Mutating a nanobody against a halobacterial ArsR family regulator

The target was an ArsR family transcriptional regulator from Halobacteria, possibly one domain of it: MGDSEDSDDERDDTGKFTEKYPASAFLDALRNLGGAAGTADVADEIGCPQRTAYHRLSNLRDDGQIDSRQVGGAMLWVVENGG

The starting nanobody, numbered sequentially along the chain rather than by an antibody scheme, was: QVQLQESGGGLVQAGGSLKLSCTASGLTSSVIRLGWFRQIARKKREFVASINLITGYTNYLDSVKGRFIISRDDAKNTLYLQMNSLKPEDTAVYYCAAAALGGGGGRDGGYVYWGQGTQVTVSS

This is the structural model for those sequences.
């Protein structure tokens, strides 16, 4: 199957868009940081812009997979223990 | 401000143990991780172990897992590294470090406060 390559988009062999930063990577990054970390730390662990990390982490929070709280005016993301 | 001071280094035979201590003063609520790094002569400083102050979870360099144990005593503001089954390749200057929220740099980064280091020498 031939792929179309655009400068703005990437597609796999099936024509689907590939995520540059999949959501699972942000959860893994947070865990690698010991389960609690700021947006900047997560972004740097992945190598993505901070606003991308903020968006992805917010989605994970909204899905109930992580929690957040403010520490000194900055957002701290915390993995859920379940329960 | 934040000050870190290591102690407990020294000369030990292979297979032996040492316990490093790091006293911390001036820690703020923005400090969310404490860690140990080491620098082998003529090499980059490398991560050894960390403890997340929010969750209590620990992380270790693969080569020290099972041999080194990081811990802390909040009442004494002291971080420890128990080093067992020491090998000559563990010879290094060991640094205590603290990572602040918003410092960036991922797992190995964000450490903006550093001690002066303590030498550990493991003889064969």

All structures and outcomes here were predicted by computation, not measured.

Trial 1 made the mutation T55Y in the binder's CDR2, where the threonine hydrogen-bonded to the backbone of target G34 and lay against G35. The predicted effect on binding was strongly unfavorable, and the starting design remained the template. The variant had no reliable bound structure. Tyrosine probably could not reproduce the short hydroxyl's bond, and in this setting nothing compensated.

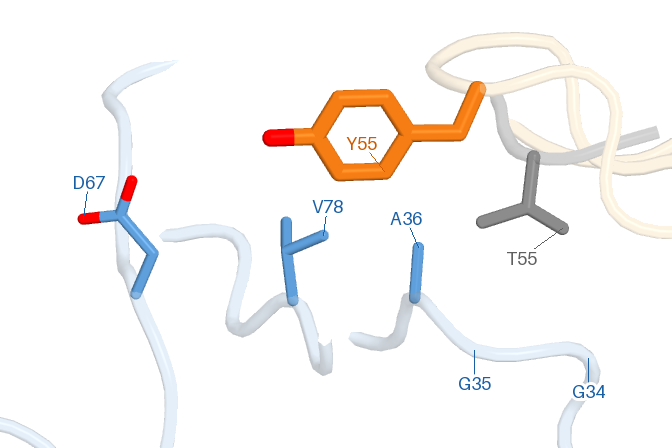
T55Y near target G34, G35, A36 and V78, with the old side chain gray, the new one orange and target residues blue. Throughout, dashed lines are the polar contacts of just the one model drawn; a bond that most other predictions lack is treated as absent in the text.

Trial 2 placed G103F in CDR3, at a glycine that only grazed target D41. Per the model, it probably enhanced recognition, and it became the template. The phenylalanine had no consistent contact, but the backbones of binder G105 and G106 gained hydrogen bonds to D41. Replacing a glycine may have restrained this flexible loop in a useful shape.

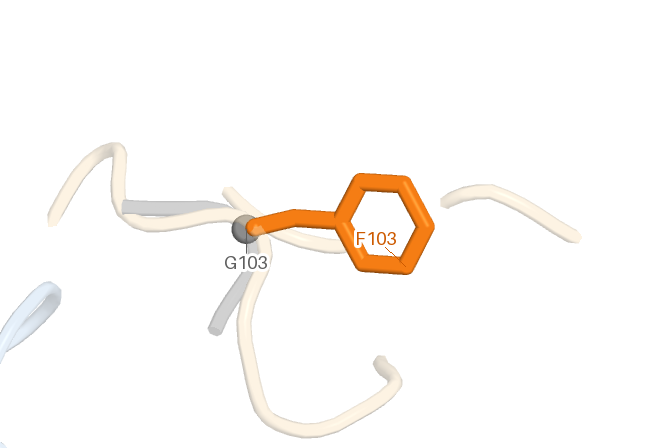
G103F, with no target residue near enough to draw.

Trial 3 introduced N52G in CDR2, removing an asparagine that hydrogen-bonded to the backbone of target L33, G34 and A36. Recognition was expected to improve, and the mutation was carried forward. The glycine only brushed G34, and several contacts disappeared, including those with target L76. However, binder R33 now lay against target L33 and bonded to its backbone, while binder Y57 reached target R31. Removing the side chain apparently let its neighbors settle against the target differently.

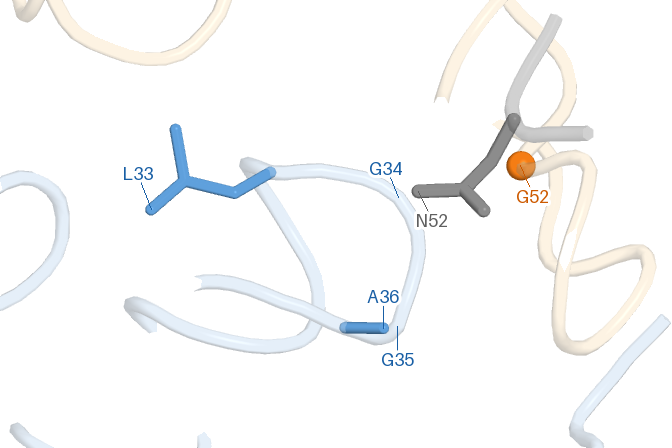
N52G beside target L33, G34, G35 and A36.

Trial 4 tested Y57F, at a CDR2 tyrosine resting on target R31, G34 and G35. The computed effect was unfavorable for binding, so the template stood. Phenylalanine kept those contacts and added target V79, while binder I54 lost target V78 and binder G102 lost its bond to target D41. The hydroxyl may have suited this partly polar site, although it had no steady hydrogen bond in the template.

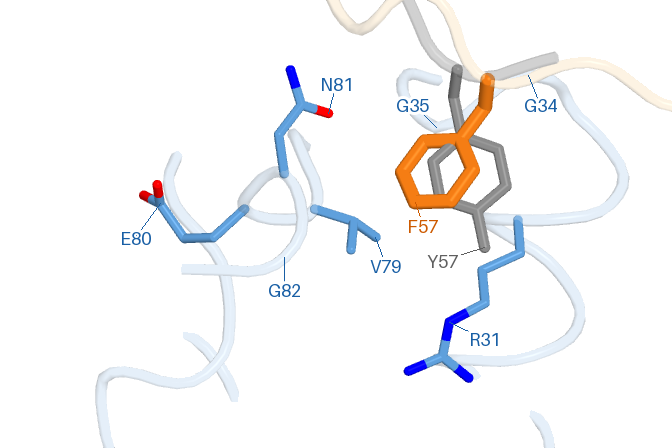
Y57F with target R31, G34, G35 and V79.

Trial 5 applied T55Y to the template carrying N52G/G103F. Here the threonine still engaged target G34 and G35, and its backbone also bonded to target N81. The model indicated severely impaired recognition, and the mutation was dropped. Again no dependable complex emerged, so the two retained mutations had evidently not been enough to accommodate the ring.

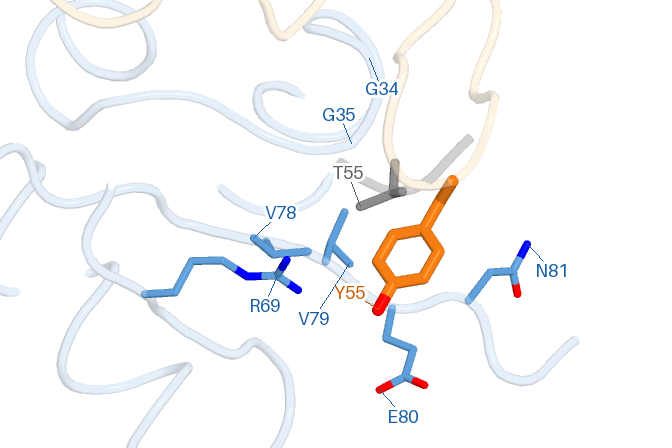
T55Y among target G34, G35, V78 and N81.

Trial 6 made G102S, at a CDR3 glycine whose backbone hydrogen-bonded to target D41. With this change, recognition was predicted to deteriorate sharply, and the template was kept. Serine only skimmed target D41 and A74, and the bond was gone. This position may need glycine's backbone freedom or its lack of bulk.

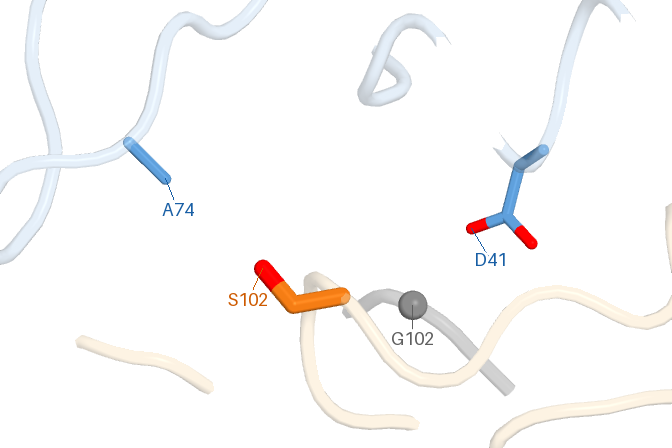
G102S beside target D41 and A74.

Trial 7 combined G56S/N59Q/F103H. Binder G56 had lightly touched target N81, N59 had bonded to the backbone of target R31 and lain against N32, and F103 had grazed target D41. The modelled effect on binding was very unfavorable, and none was retained. Glutamine bonded to the backbone of target R31, N32 and G34, the histidine's backbone bonded to D41, and serine made no lasting contact. Meanwhile binder I54 left target A36 and V78, and binder T55 left target G35. The added bonds may have come at the cost of CDR2's fit, but no single mutation could be blamed.

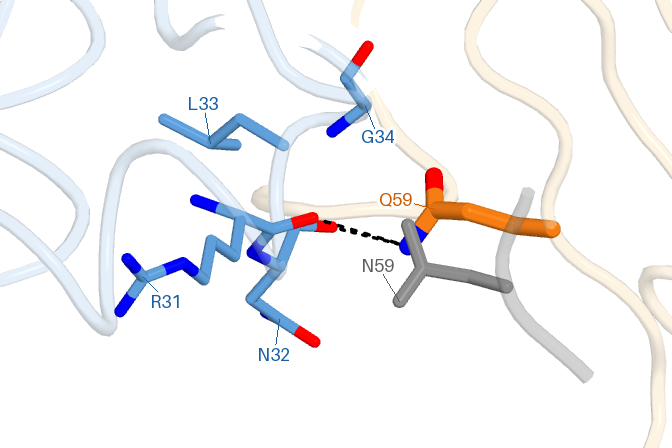
N59Q with target R31, N32, L33 and G34.

Trial 8 joined V31I/T55Y/L101F. Binder V31 in CDR1 had no regular contact, T55 engaged target G34, G35 and N81, and L101 in CDR3 rested on target L76. According to the model, the set probably impaired recognition, and the template was unchanged. Isoleucine stayed off the target, tyrosine lay along target V78, V79 and E80, and phenylalanine covered target A37, V71, A74 and L76. Binder N59 lost its hold on target R31 and N32. Both rings thus found surfaces, but perhaps pulled the binder away from its other contacts.

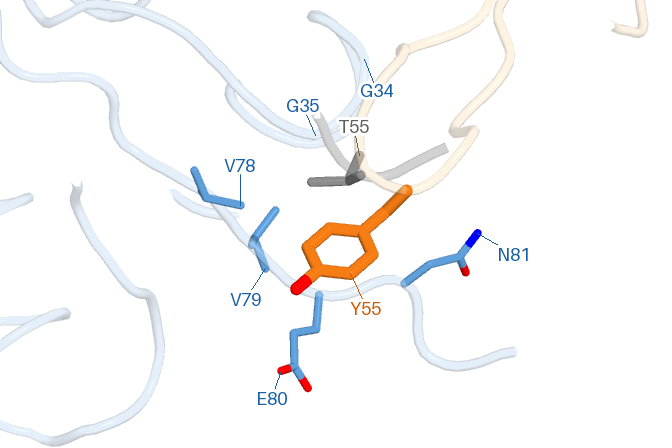
T55Y near target G34, G35, V78, V79 and E80.

Trial 9 introduced I54E, at a CDR2 isoleucine that sat against target A36 and V78. Recognition was expected to fall steeply, and the mutation was set aside. Glutamate kept both contacts and formed a salt bridge with target R69, while binder G102 lost its bond to target D41. In this template, the bridge may not have repaid the cost of holding a charge against nonpolar residues.

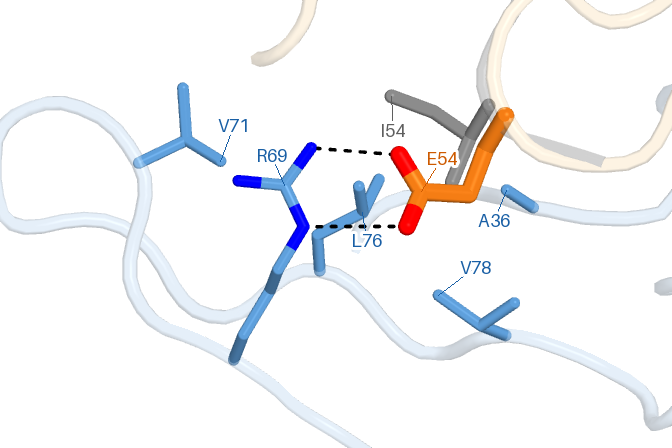
I54E with target A36, R69 and V78.

Trial 10 made I54S/L101V/F103G, at binder residues that had respectively met target A36 and V78, rested on L76, and grazed D41. The predicted effect was strongly unfavorable for binding, leaving the template in place. No credible bound arrangement was found. Shrinking two nonpolar contact residues while restoring loop flexibility plausibly removed too much support, though the contributions could not be separated.

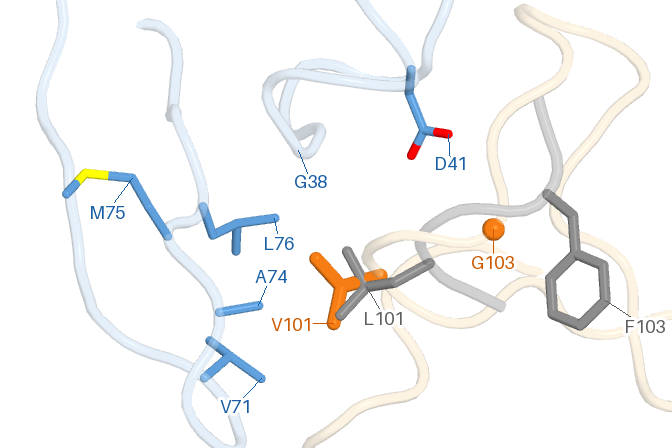
L101V and F103G near target D41, V71, A74 and L76.

Trial 11 tested L101G alone, removing the leucine that lay on target L76. Per the model, recognition was probably badly impaired, and the template stayed. The variant could not be placed on the target with confidence, suggesting that a substantial nonpolar side chain at 101 anchored CDR3.

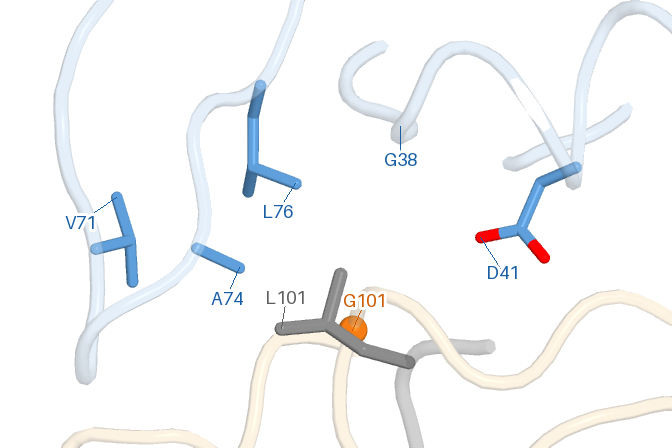
L101G near target V71, A74 and L76.

Trial 12 put S29D in CDR1, where serine made glancing contact with target V71 and G72. Recognition was predicted to deteriorate, and the mutation was not kept. Aspartate only brushed V71, and the contacts of binder I54 with target V78 and binder G102 with target D41 lapsed. A charge without a partner may have been unhelpful beside valine, but such faint contacts explained little.

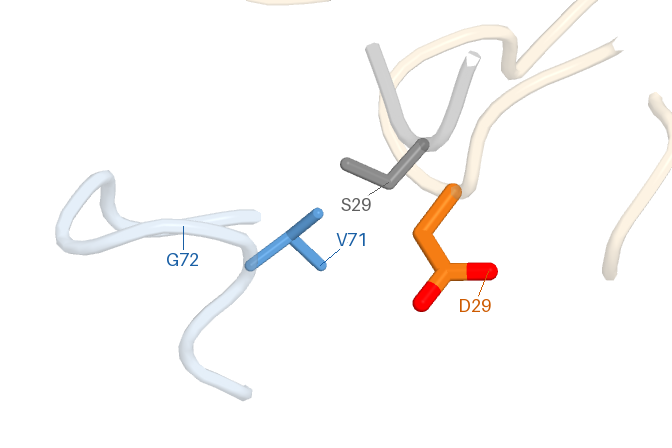
S29D beside target V71 and G72.

Trial 13 made I54Y, replacing the isoleucine on target A36 and V78. Its computed effect on binding was unfavorable, so the template held. Tyrosine kept A36 and reached target R69 and L76, but gave up V78. As with glutamate, reaching R69 was insufficient by itself, possibly because V78 was then less well covered by a nonpolar group.

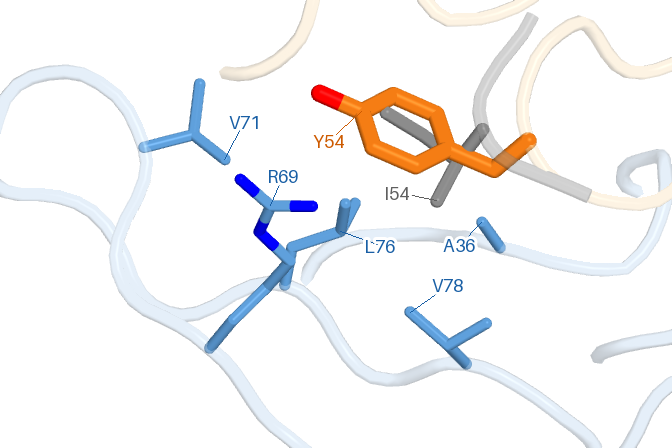
I54Y with target A36, R69, L76 and V78.

Trial 14 introduced N59L, at the asparagine that bonded to the backbone of target R31 and touched N32. The model suggested greatly impaired recognition, and the mutation was discarded. Leucine lay against target N32, L33 and G34 without a hydrogen bond, and binder R33 and I54 both lost packing contacts. Exposed target backbone probably favored a polar partner here, although the glutamine-containing set had shown that bonding alone guaranteed nothing.

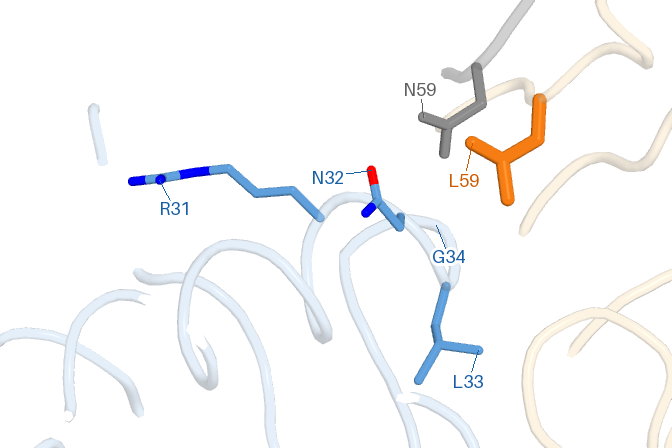
N59L with target R31, N32, L33 and G34.

Trial 15 tested Y57K, at the ring covering target R31, G34 and G35. Recognition was expected to deteriorate drastically, and the template was retained. No trustworthy complex was obtained. Lysine lacked a flat face to lay over the glycines and would have brought a positive charge near R31, either of which could account for the result.

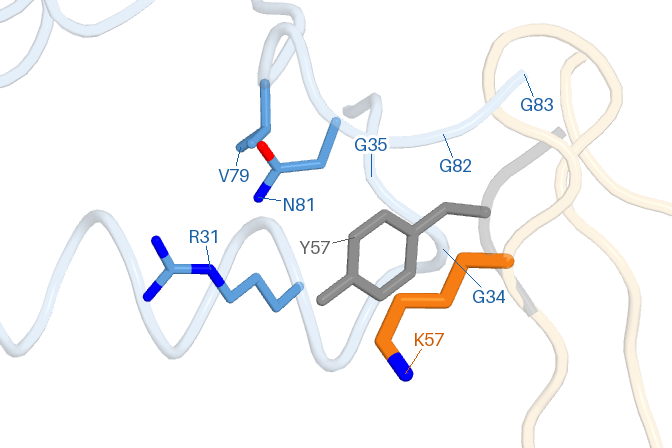
Y57K near target R31, G34, G35 and V79.

Trial 16 combined S30D/I54E/T55Y. Binder S30 in CDR1 had no steady partner, I54 sat on target A36 and V78, and T55 engaged target G34, G35 and N81. The predicted effect was favorable for binding, and all three entered the template. Glutamate formed a salt bridge with target R69, tyrosine covered target G35, A36, V78 and E80, and aspartate only grazed target V71. Binder L101 gained target V71 and A74, and binder N59 moved its bond from target R31 to N32.

I54E and T55Y had each been strongly unfavorable alone. Together, the tyrosine may have taken over the nonpolar surface, freeing the glutamate to pair with R69. The share of S30D was unknown, since it was never isolated. The bond from binder G102 to target D41 was lost here too, so its loss alone was unlikely to explain the earlier setbacks.

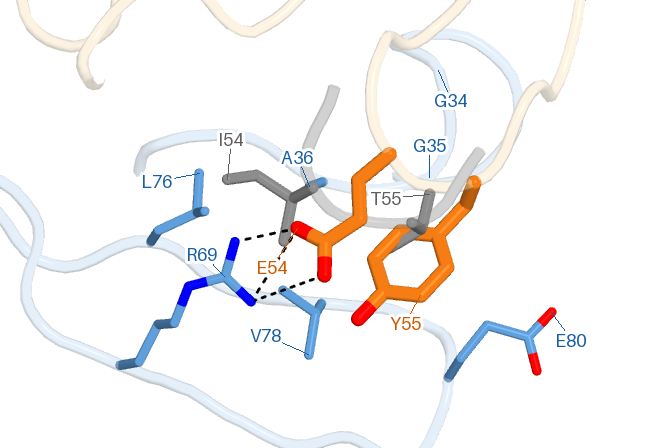
T55Y and I54E with target G35, A36, R69, V78 and E80.

Trial 17 made L101F, at a leucine that now touched target V71, A74 and L76. Per the model, it probably enhanced recognition, and the variant became the template. Phenylalanine met the same residues, and backbone bonds to target D41 shifted from binder G105 and G106 to G102 and F103. The larger ring likely filled the nonpolar patch better, a benefit that other mutations or a different CDR2 fit could have masked in trial 8.

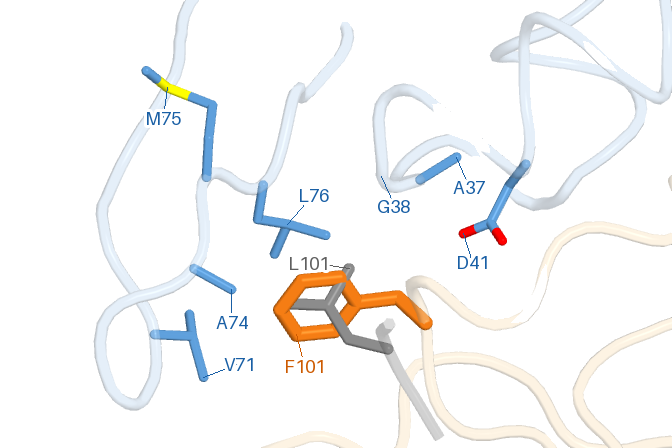
L101F with target D41, V71, A74 and L76.

Trial 18 introduced R33N in CDR1, where the binder's arginine lay against target L33 and bonded to its backbone. Recognition was predicted to deteriorate severely, and the arginine was kept. The variant yielded no reliable complex. Asparagine can also donate hydrogen bonds, but was probably too short to reach.

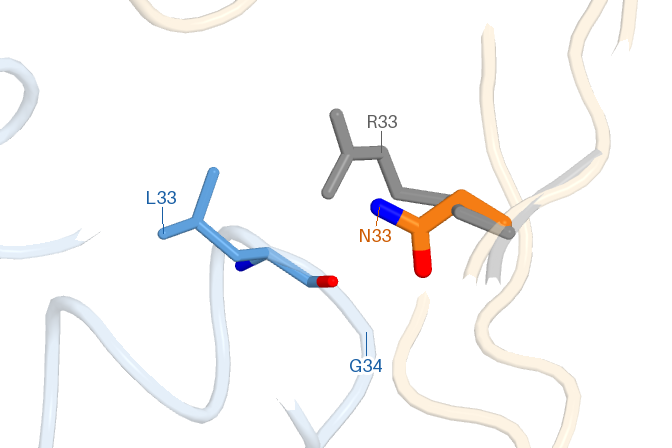
R33N, with the variant overlaid on the earlier design's pose, near target L33 and G34.

Trial 19 tested A100V, at a CDR3 alanine with no consistent target contact. The modelled effect on binding was about neutral, and the template was left as it was. Valine made no steady contact either, which fitted a position outside the interface with room for a little more bulk.

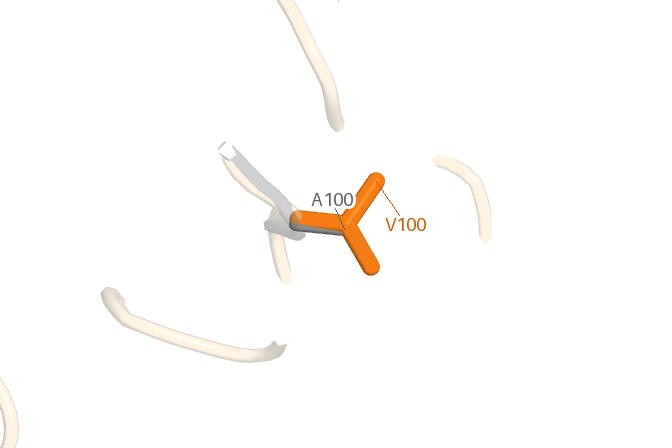
A100V, with no target residue close enough to show.

The best design was the template from trial 17, carrying S30D/N52G/I54E/T55Y/L101F/G103F. It had a confidently modelled interface and was predicted to bind far better than the start. Its sequence was: QVQLQESGGGLVQAGGSLKLSCTASGLTSDVIRLGWFRQIARKKREFVASIGLEYGYTNYLDSVKGRFIISRDDAKNTLYLQMNSLKPEDTAVYYCAAAAFGFGGGRDGGYVYWGQGTQVTVSS

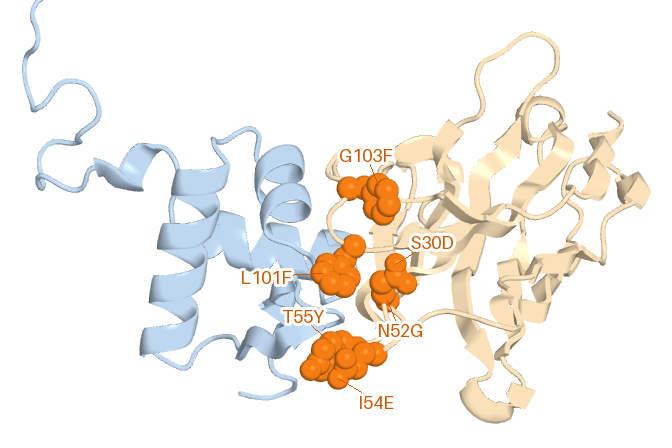
The whole final complex, with the target pale blue, the binder pale orange and side chains that differ from the start as orange spheres.

Taken together, the predictions favored a large nonpolar residue at binder 101, with phenylalanine the best tried, on the strand patch of target V71, A74 and L76, which binder I32 also touched. Around target R31 to G35, they favored arginine at binder 33 and asparagine at 59 to bond with the backbone, tyrosine at 57 to cover it, and glycine at 52 to leave room. Glutamate at binder 54, facing target R69, and tyrosine at 55, over target G35 and V78, were favored only as a set with S30D.

The target's acidic helix residues D41, D44 and E45 were met by the backbone of binder 102 to 105 and 107. There the predictions preferred glycine at 102 and phenylalanine at 103, the latter probably for loop shape. They argued against stripping the side chain from binder 101, shortening 33, putting lysine at 57 or leucine at 59, and changing 54 or 55 alone. Added contacts were an unreliable guide, since several variants gained hydrogen bonds or a salt bridge and were still predicted to bind worse.